Mutations in a minibinder against a Massilia oculi DUF4440 protein

The target is a DUF4440 domain-containing protein from Massilia oculi. Its site comprises an N-terminal helix and a set of strands with their connecting loops.

Target sequence: MNKKTIKYAIYSLVAMSIAASMAHAKSDFQTPPSLSRGSTMKAPDAMQALRDAEMLREDAMARGDVELLKNLFSDYYYHVESNGRVRSKTQLLMAVQRGELKFLSYKVDEVEIRLNGFVAVAVGRFTVTREVGLDKIQYTGRFMRVWERHGNRWRNTMHQSTEVKPAVSALRNSVSTQ

Starting binder: DSEAEDRELERIYNVLKRLLQSGKLSEESQEDVIRRLESMVVYIDFLMERDRRRAAGGDSADFEAEFFAFSFV

Modelled complex:
């Protein structure tokens, strides 16, 4: 099956499982809002916890804090670099530990978060500065990250970035008056 | 390789489907499998967007050495 076919198969499987769960959850529906929400993280608290986790990830990447990253990443973390290279949790942590991912600065410039229950998607922009040989080189990328909530903790399950390139040979780069 | 990705995604999907359809999972384990499937959907959408960008001609500028230096991000 191709990716599109697999996606539709997953949707069908999940929908069937949710429908079955909703039939069993009839008793949960009978426990109205005041009781059923006492044991779960509320949406405002879940959003803030995710924003905090995003900031901790930014800080850990900037400082090369392997232990903090290990705690933030899920065991099945999947990391896709802008050049298409894929790294597992272990491979990314080793790269940080070896100094292959060492930054002079690492800043998340923009982040927008979409929460859906125990899954969230964070999209945004980041800028890093690195030393390559004797040169200091700046890279700007856009990212998408997936986070999964387990109890009161968010774990980063996936990251992909793409490069933001300046307009090449774009002499139409004359200032737009608007 | 896109075909290798498809085979791996399909393999994982079939394992998770088999677990869900076994009828032997606790409610907690069933929720974990569903969360894993939902994460796969997000990941698949991501890969399809990557493939669309590559098909559109992408950013194959000749800054490859500079891009390799940033590829760890």

The 73-residue binder has three helices and a short tail. Its first two helices lie against the target's N-terminal helix, and its tail reaches the strands. Nothing here is measured: the structures are modelled, and each mutation's effect is inferred from the predicted interface. Mutations always refer to the binder.

Round 1. Leu16→Asn/Lys24→Ile is expected to enhance affinity and becomes the running best. Neither original residue has a steady partner. Asn16, in helix 1, now hydrogen-bonds to target Gln160, while Ile24, in the following loop, rests on target Val121 and bonds through its backbone to target Arg114. Both pairings suit their surroundings, but the whole binder also shifts, so neither earns the credit alone.

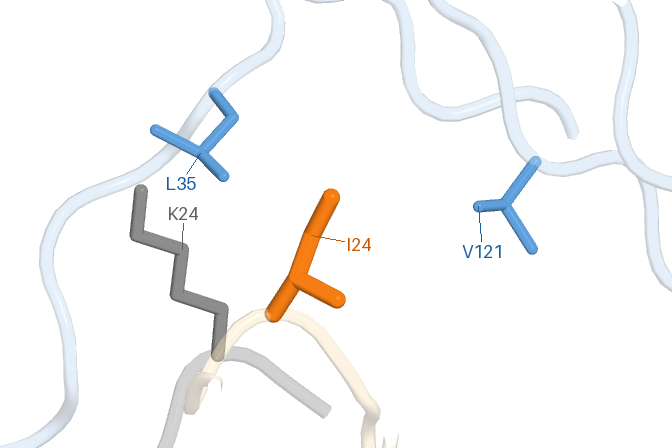
Lys24→Ile near target Leu35 and Val121, with the old binder laid onto the new pose (old side chain gray, new orange, target residues blue). The close-ups each come from a single predicted structure, whose polar contacts are dashed; the text goes by what most predictions agree on, which may be fewer bonds.

Round 2. Val73→Gly leaves predicted affinity about the same and is not kept. The terminal valine lies against target Phe103, Phe126, Val128 and Tyr139. Glycine gives up that packing but retains a backbone hydrogen bond to target Ser161 and adds one to His159, suggesting that this side chain is dispensable.

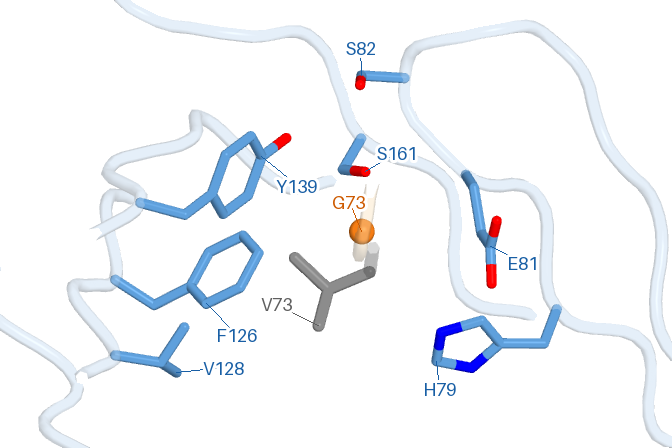
Val73→Gly with target Phe126, Val128, Tyr139 and Ser161.

Round 3. Phe70→Gln is predicted to bind more tightly and is carried forward. In the tail, phenylalanine touches target Ile137, whereas glutamine finds no lasting partner. A polar residue may suit a partly exposed position, but the contacts do not explain the gain.

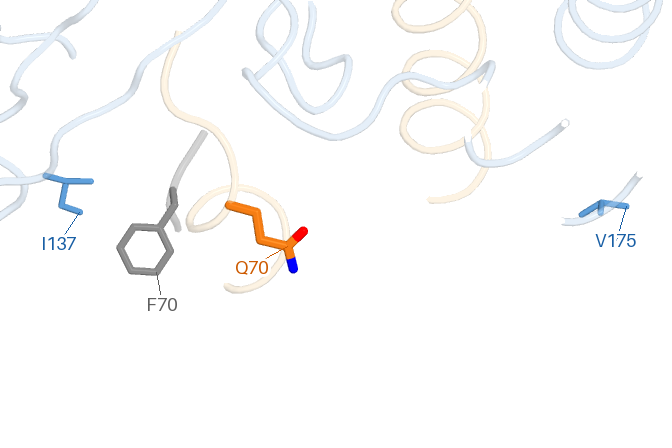
Phe70→Gln with target Ile137 and Val175.

Round 4. Leu9→Val/Leu47→Lys/Phe68→Tyr/Val73→Asp is predicted to be harmless but no improvement, so the running best stands. Position 9 moves from target Lys3 to Ile6, while positions 47 and 68 stay against target Lys3 and Arg85, respectively. Asp73 loses target Phe103, keeps Phe126 and hydrogen-bonds to His79, Ser82 and Ser161. The terminus again appears tolerant, although opposing effects could cancel.

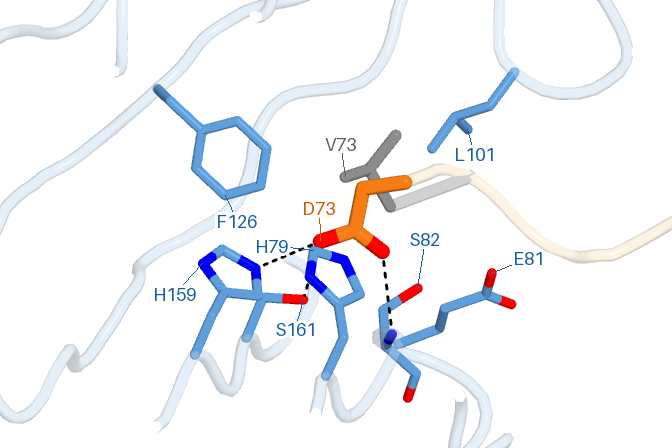
Val73→Asp with target His79, Ser82, Phe126 and Ser161.

Round 5. Ser29→Leu is expected to hurt and is dropped. Near the start of helix 2, serine only grazes target Val123 and Met144, and leucine merely brushes Arg114 and Val121. Meanwhile, binder Leu25 leaves target Met144, and binder Glu28 loses its salt bridge to target Arg142. The added bulk seems to displace useful neighbours.

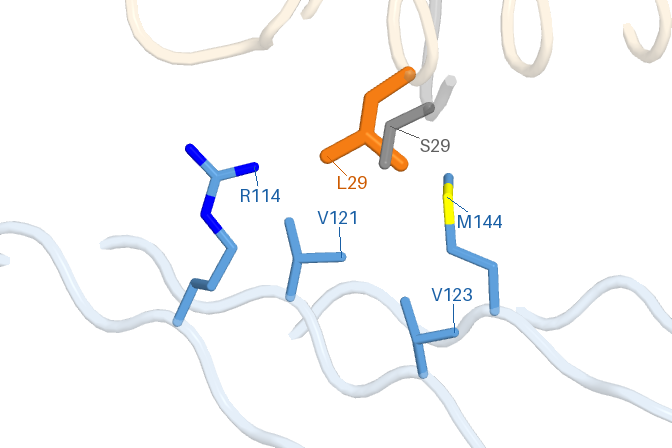
Ser29→Leu with target Arg114, Val121, Val123 and Met144.

Round 6. For Asp45→Glu the predicted effect is negative, and aspartate stays. Asp45, in helix 2, forms a salt bridge with target Lys7. Glutamate still touches that lysine but no longer makes the bridge. The charge is unchanged, so the extra methylene probably misplaces the carboxylate.

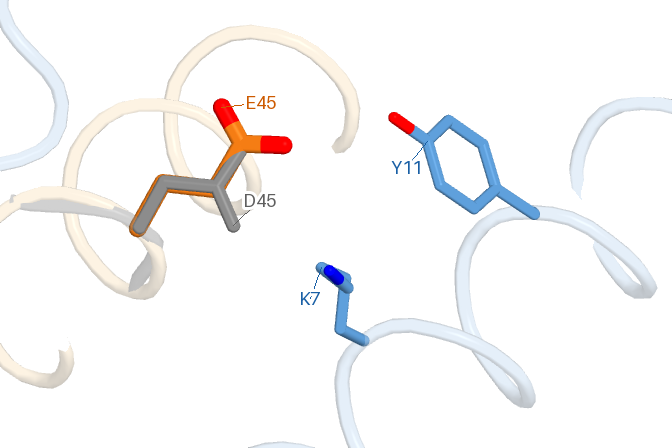
Asp45→Glu with target Lys7 and Tyr11.

Round 7. Glu10→Ile/Leu25→Gln is expected to reduce affinity sharply and is discarded. In the running best, Glu10 hydrogen-bonds to the backbone of target Met1 and touches Ile6, while Leu25 lies on target Met144. The variant cannot be placed reliably. Losing either the polar anchor or the hydrophobic contact could be responsible.

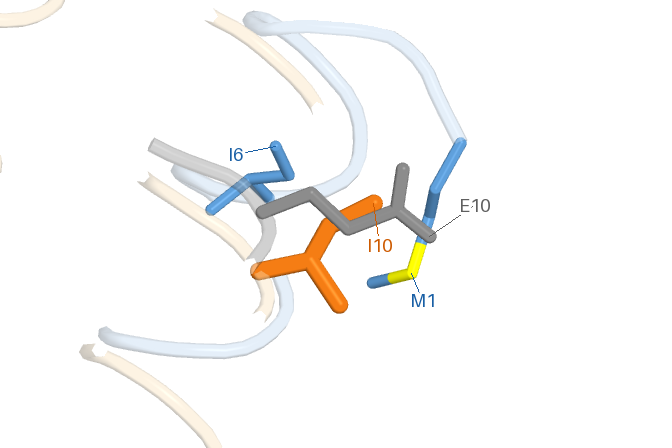
Glu10→Ile with target Met1 and Ile6.

Round 8. Lys17→Gly/Glu28→Met is predicted to bind far more weakly and is not kept. Glycine nearly abandons the contact Lys17 makes with target Leu13 and may loosen helix 1. Met28 still touches target Arg142 but cannot replace glutamate's salt bridge, and binder Leu25 comes off target Met144. Either mutation may account for the loss.

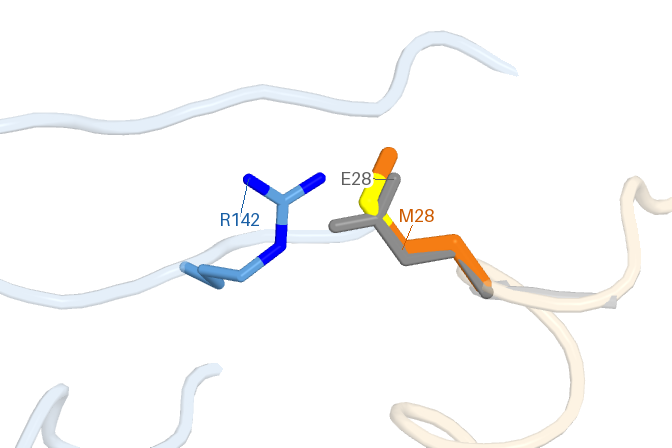
Glu28→Met with target Arg142.

Round 9. Leu9→Tyr/Glu10→Tyr/Tyr13→Arg/Arg35→Trp is predicted to be very harmful, leaving the running best unchanged. Binder Leu9, Glu10 and Tyr13 all meet the target's N-terminal helix or the residues just before it, with Tyr13 covering Met1, Ala9, Ile10 and Leu13. Arginine is a poor chemical match for that nonpolar patch. Trp35 removes a positive charge near target Arg142, but with no dependable model of the complex, individual effects remain unknown.

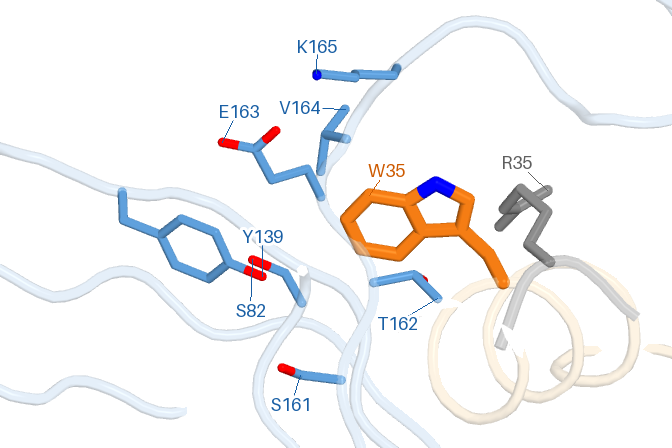
Arg35→Trp near target Thr162, Glu163 and Lys165, with the variant laid onto the earlier design's pose.

Round 10. Phe72→Ile is expected to help and joins the running best. Phenylalanine rests on target Tyr139 alone. Isoleucine keeps that contact, reaches Ser82, Phe126, Gly141 and Glu163, and makes backbone hydrogen bonds to Ser82 and Ser161. The smaller, branched side chain apparently lets the tail settle closer, although binder Val73 gives up some contacts.

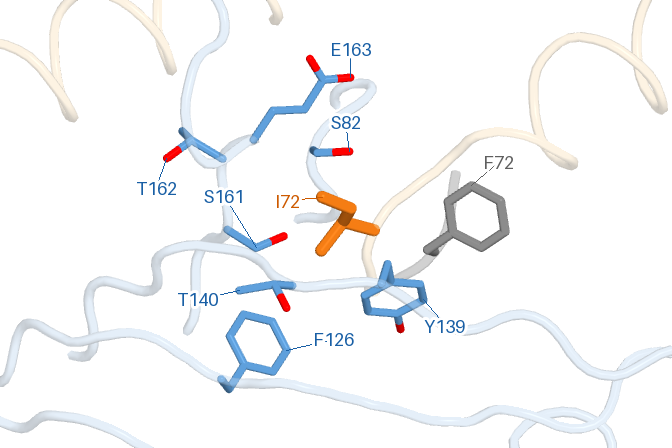
Phe72→Ile with target Ser82, Phe126, Tyr139, Ser161 and Glu163.

Round 11. The predicted effect of Arg11→Ala is positive, and it is retained. Arginine, in helix 1, touches target Tyr76 and Tyr78 and hydrogen-bonds to the Tyr76 backbone. Alanine keeps only the Tyr78 contact. A small helix-favoring residue may be worth more here than a bond that requires immobilizing a long, charged side chain.

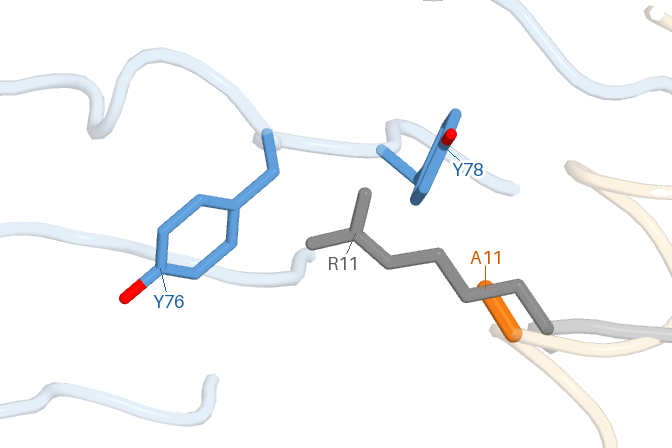
Arg11→Ala with target Tyr76 and Tyr78.

Round 12. Asn16→Arg is expected to reduce affinity greatly, so asparagine remains. Asn16 hydrogen-bonds to target Gln160, whereas the arginine variant has no clearly defined placement. This position probably has room for a short, neutral amide but not a long cation.

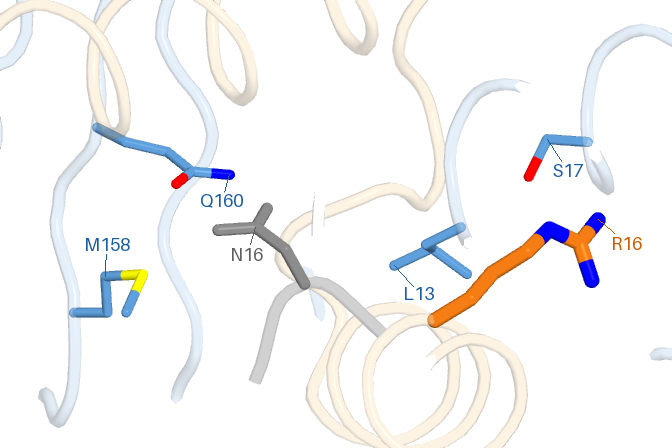
Asn16→Arg near target Leu13, Ser17, Met158 and Gln160, with the variant laid onto the earlier design's pose.

Round 13. Asn16→Leu/Ile24→Lys/Gln70→Phe/Ile72→Phe is predicted to bind much more weakly and is set aside. These reversions shift the binder, and positions 16 and 24 lose their hold on target Gln160, Arg114 and Val121. Phe70 finds target Ser82 and Tyr139, but Phe72 trades isoleucine's bonds and packing for a contact with Leu101. The result supports the earlier mutations as a group.

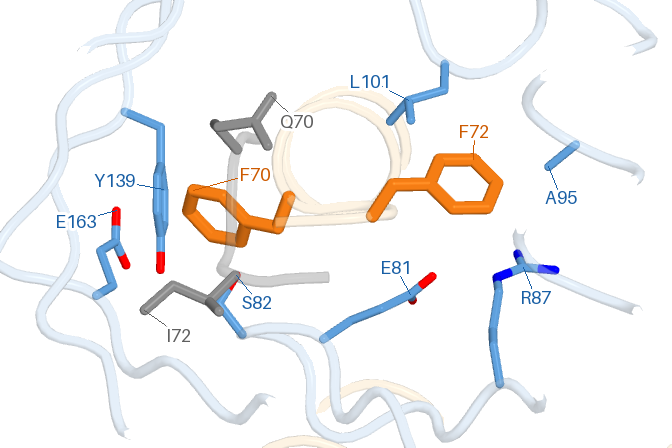
Ile72→Phe and Gln70→Phe near target Ser82, Leu101 and Tyr139, with the old binder laid onto the new pose.

Round 14. Glu5→Asp makes little predicted difference and is not adopted. Glutamate, early in helix 1, forms a salt bridge with target Lys3, which the shorter aspartate hardly reaches. The bridge may be expendable because binder Asp6 also pairs with that lysine.

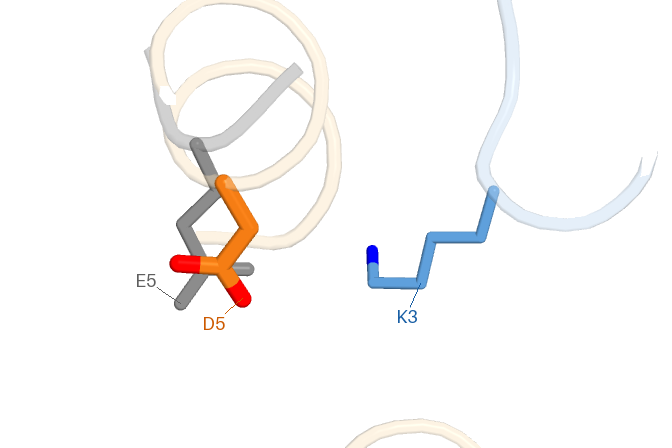
Glu5→Asp with target Lys3.

Round 15. With Ser39→Asn, predicted affinity holds level, and serine stays. Ser39, in helix 2, skims the target's Ser82–Gly84 turn, and asparagine hydrogen-bonds to the Ser82 backbone. Binder Glu31 and Arg35 lose contact with target Lys165, which may offset the new bond.

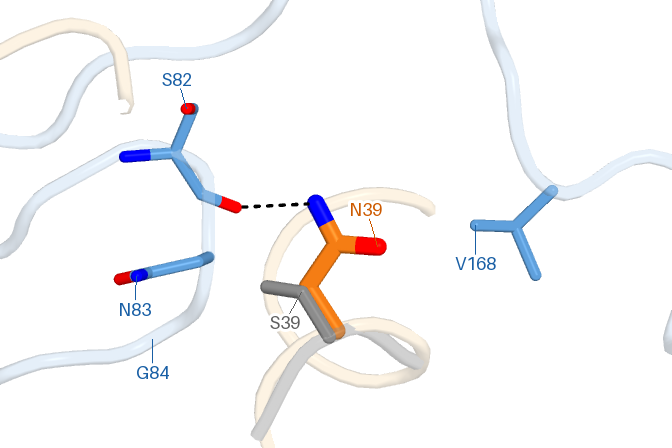
Ser39→Asn with target Ser82, Asn83 and Gly84.

Round 16. Glu8→Gln is expected to neither help nor hurt, and the running best stands. Glutamine keeps the helix 1 contact with target Tyr78, adds Val86 and hydrogen-bonds to Gln91. The charge seems unnecessary here, and the added contacts bring no evident benefit.

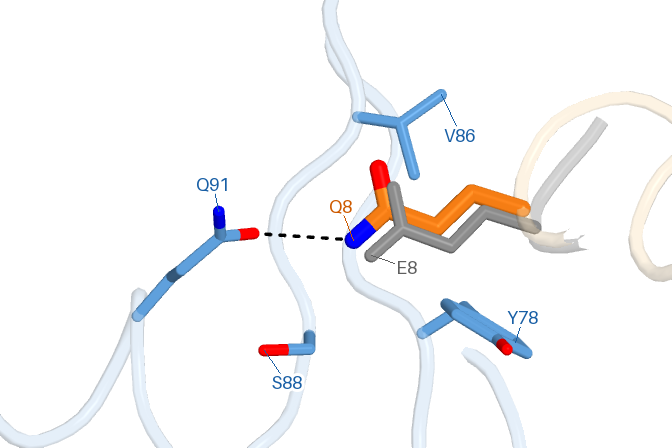
Glu8→Gln with target Tyr78, Val86 and Gln91.

Round 17. Glu8→Gln/Arg35→Met/Arg36→Ala/Met48→Glu is predicted to be helpful, and all four are kept. Gln8 again adds target Val86. In helix 2, Met35 touches target Thr162 as well as Lys165, while Ala36 keeps Gln160 but surrenders arginine's contact with Val80 and its bonds to the Glu81 and Ser161 backbones. Glu48 exchanges methionine's packing on target Lys3 and Lys4 for a salt bridge with Lys7. Since Gln8 alone is neutral, the gain probably involves the others, perhaps by making helix 2 less positive beside basic target residues.

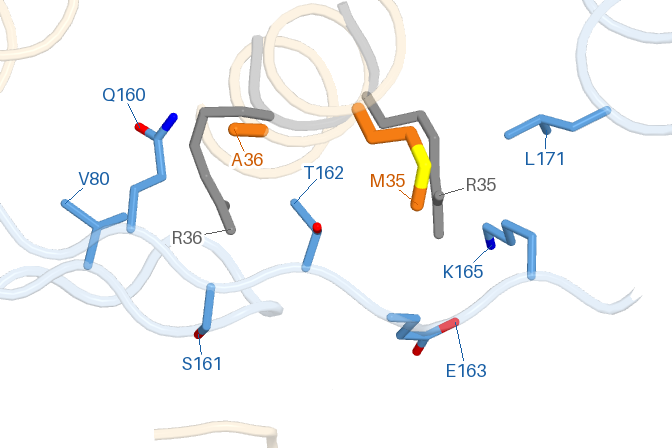
Arg36→Ala and Arg35→Met with target Val80, Gln160, Thr162 and Lys165.

Round 18. Asp32→Asn/Tyr43→Gln is expected to hurt badly and is dropped. Both lie in helix 2. Asn32 loses aspartate's salt bridge to target Arg142 and touches Val123 instead. Tyr43 spans target Gly84, Arg85 and Val86, whereas glutamine reaches only Asn83 and Gly84, bonding to the latter's backbone. Binder Gln8 and Ala11 also leave target Tyr78. Lost charge pairing and lost aromatic packing are both plausible causes.

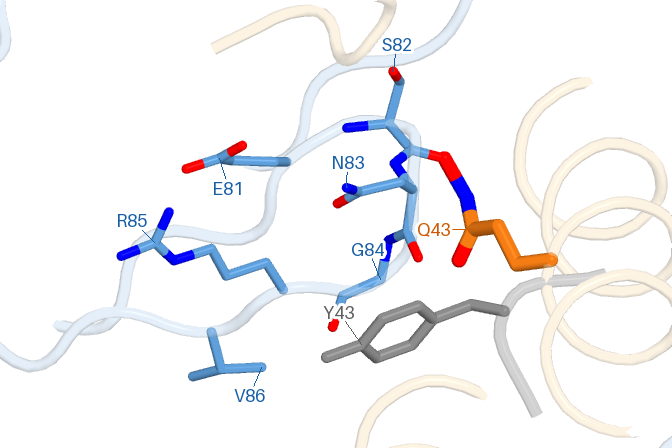
Tyr43→Gln with target Asn83, Gly84, Arg85 and Val86.

The best design overall comes from round 17 and carries the mutations of rounds 1, 3, 10, 11 and 17. Its interface is modelled with confidence, and it is predicted to bind far more tightly than the start.

Final binder: DSEAEDRQLEAIYNVNKRLLQSGILSEESQEDVIMALESMVVYIDFLEERDRRRAAGGDSADFEAEFFAQSIV

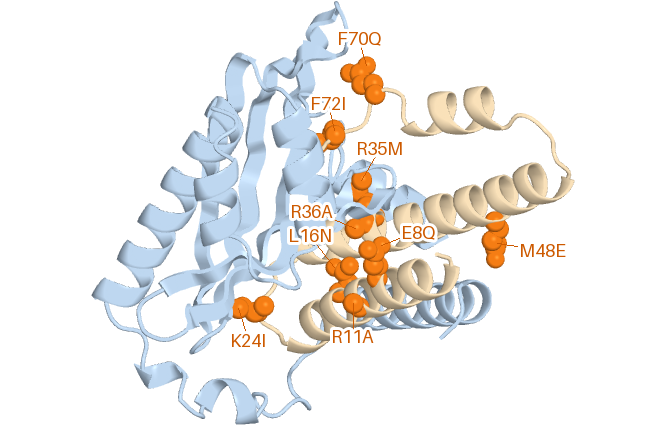
The final complex, with the target pale blue, the binder pale orange and side chains that differ from the start as orange spheres.

The predictions favor a binder that covers both the target's N-terminal helix and its strands. On the helix, target Ile10, Leu13 and Val14 are met by hydrophobic side chains, including binder Tyr13, Leu37 and Val41. Target Lys7 takes acidic partners, with aspartate preferred to glutamate at binder position 45.

On the strands, the predictions favor a short amide at binder position 16 facing target Gln160, alanine at 11 against target Tyr78, and isoleucine at 72 with its backbone bonded to target Ser82 and Ser161. Glutamine is preferred at 70, for unclear reasons. Grouped mutations give less direct support for hydrophobic residues at 24 and 25, acids at 28 and 32 beside target Arg142, uncharged residues at 35 and 36, and keeping Glu10, Lys17 and Tyr43.

Binder positions 5, 8, 39 and 73 appear tolerant of the changes tried. The predictions argue against arginine at 16, leucine's bulk at 29, phenylalanine at 70 or 72, and changes that break the salt bridges to target Lys7 or Arg142.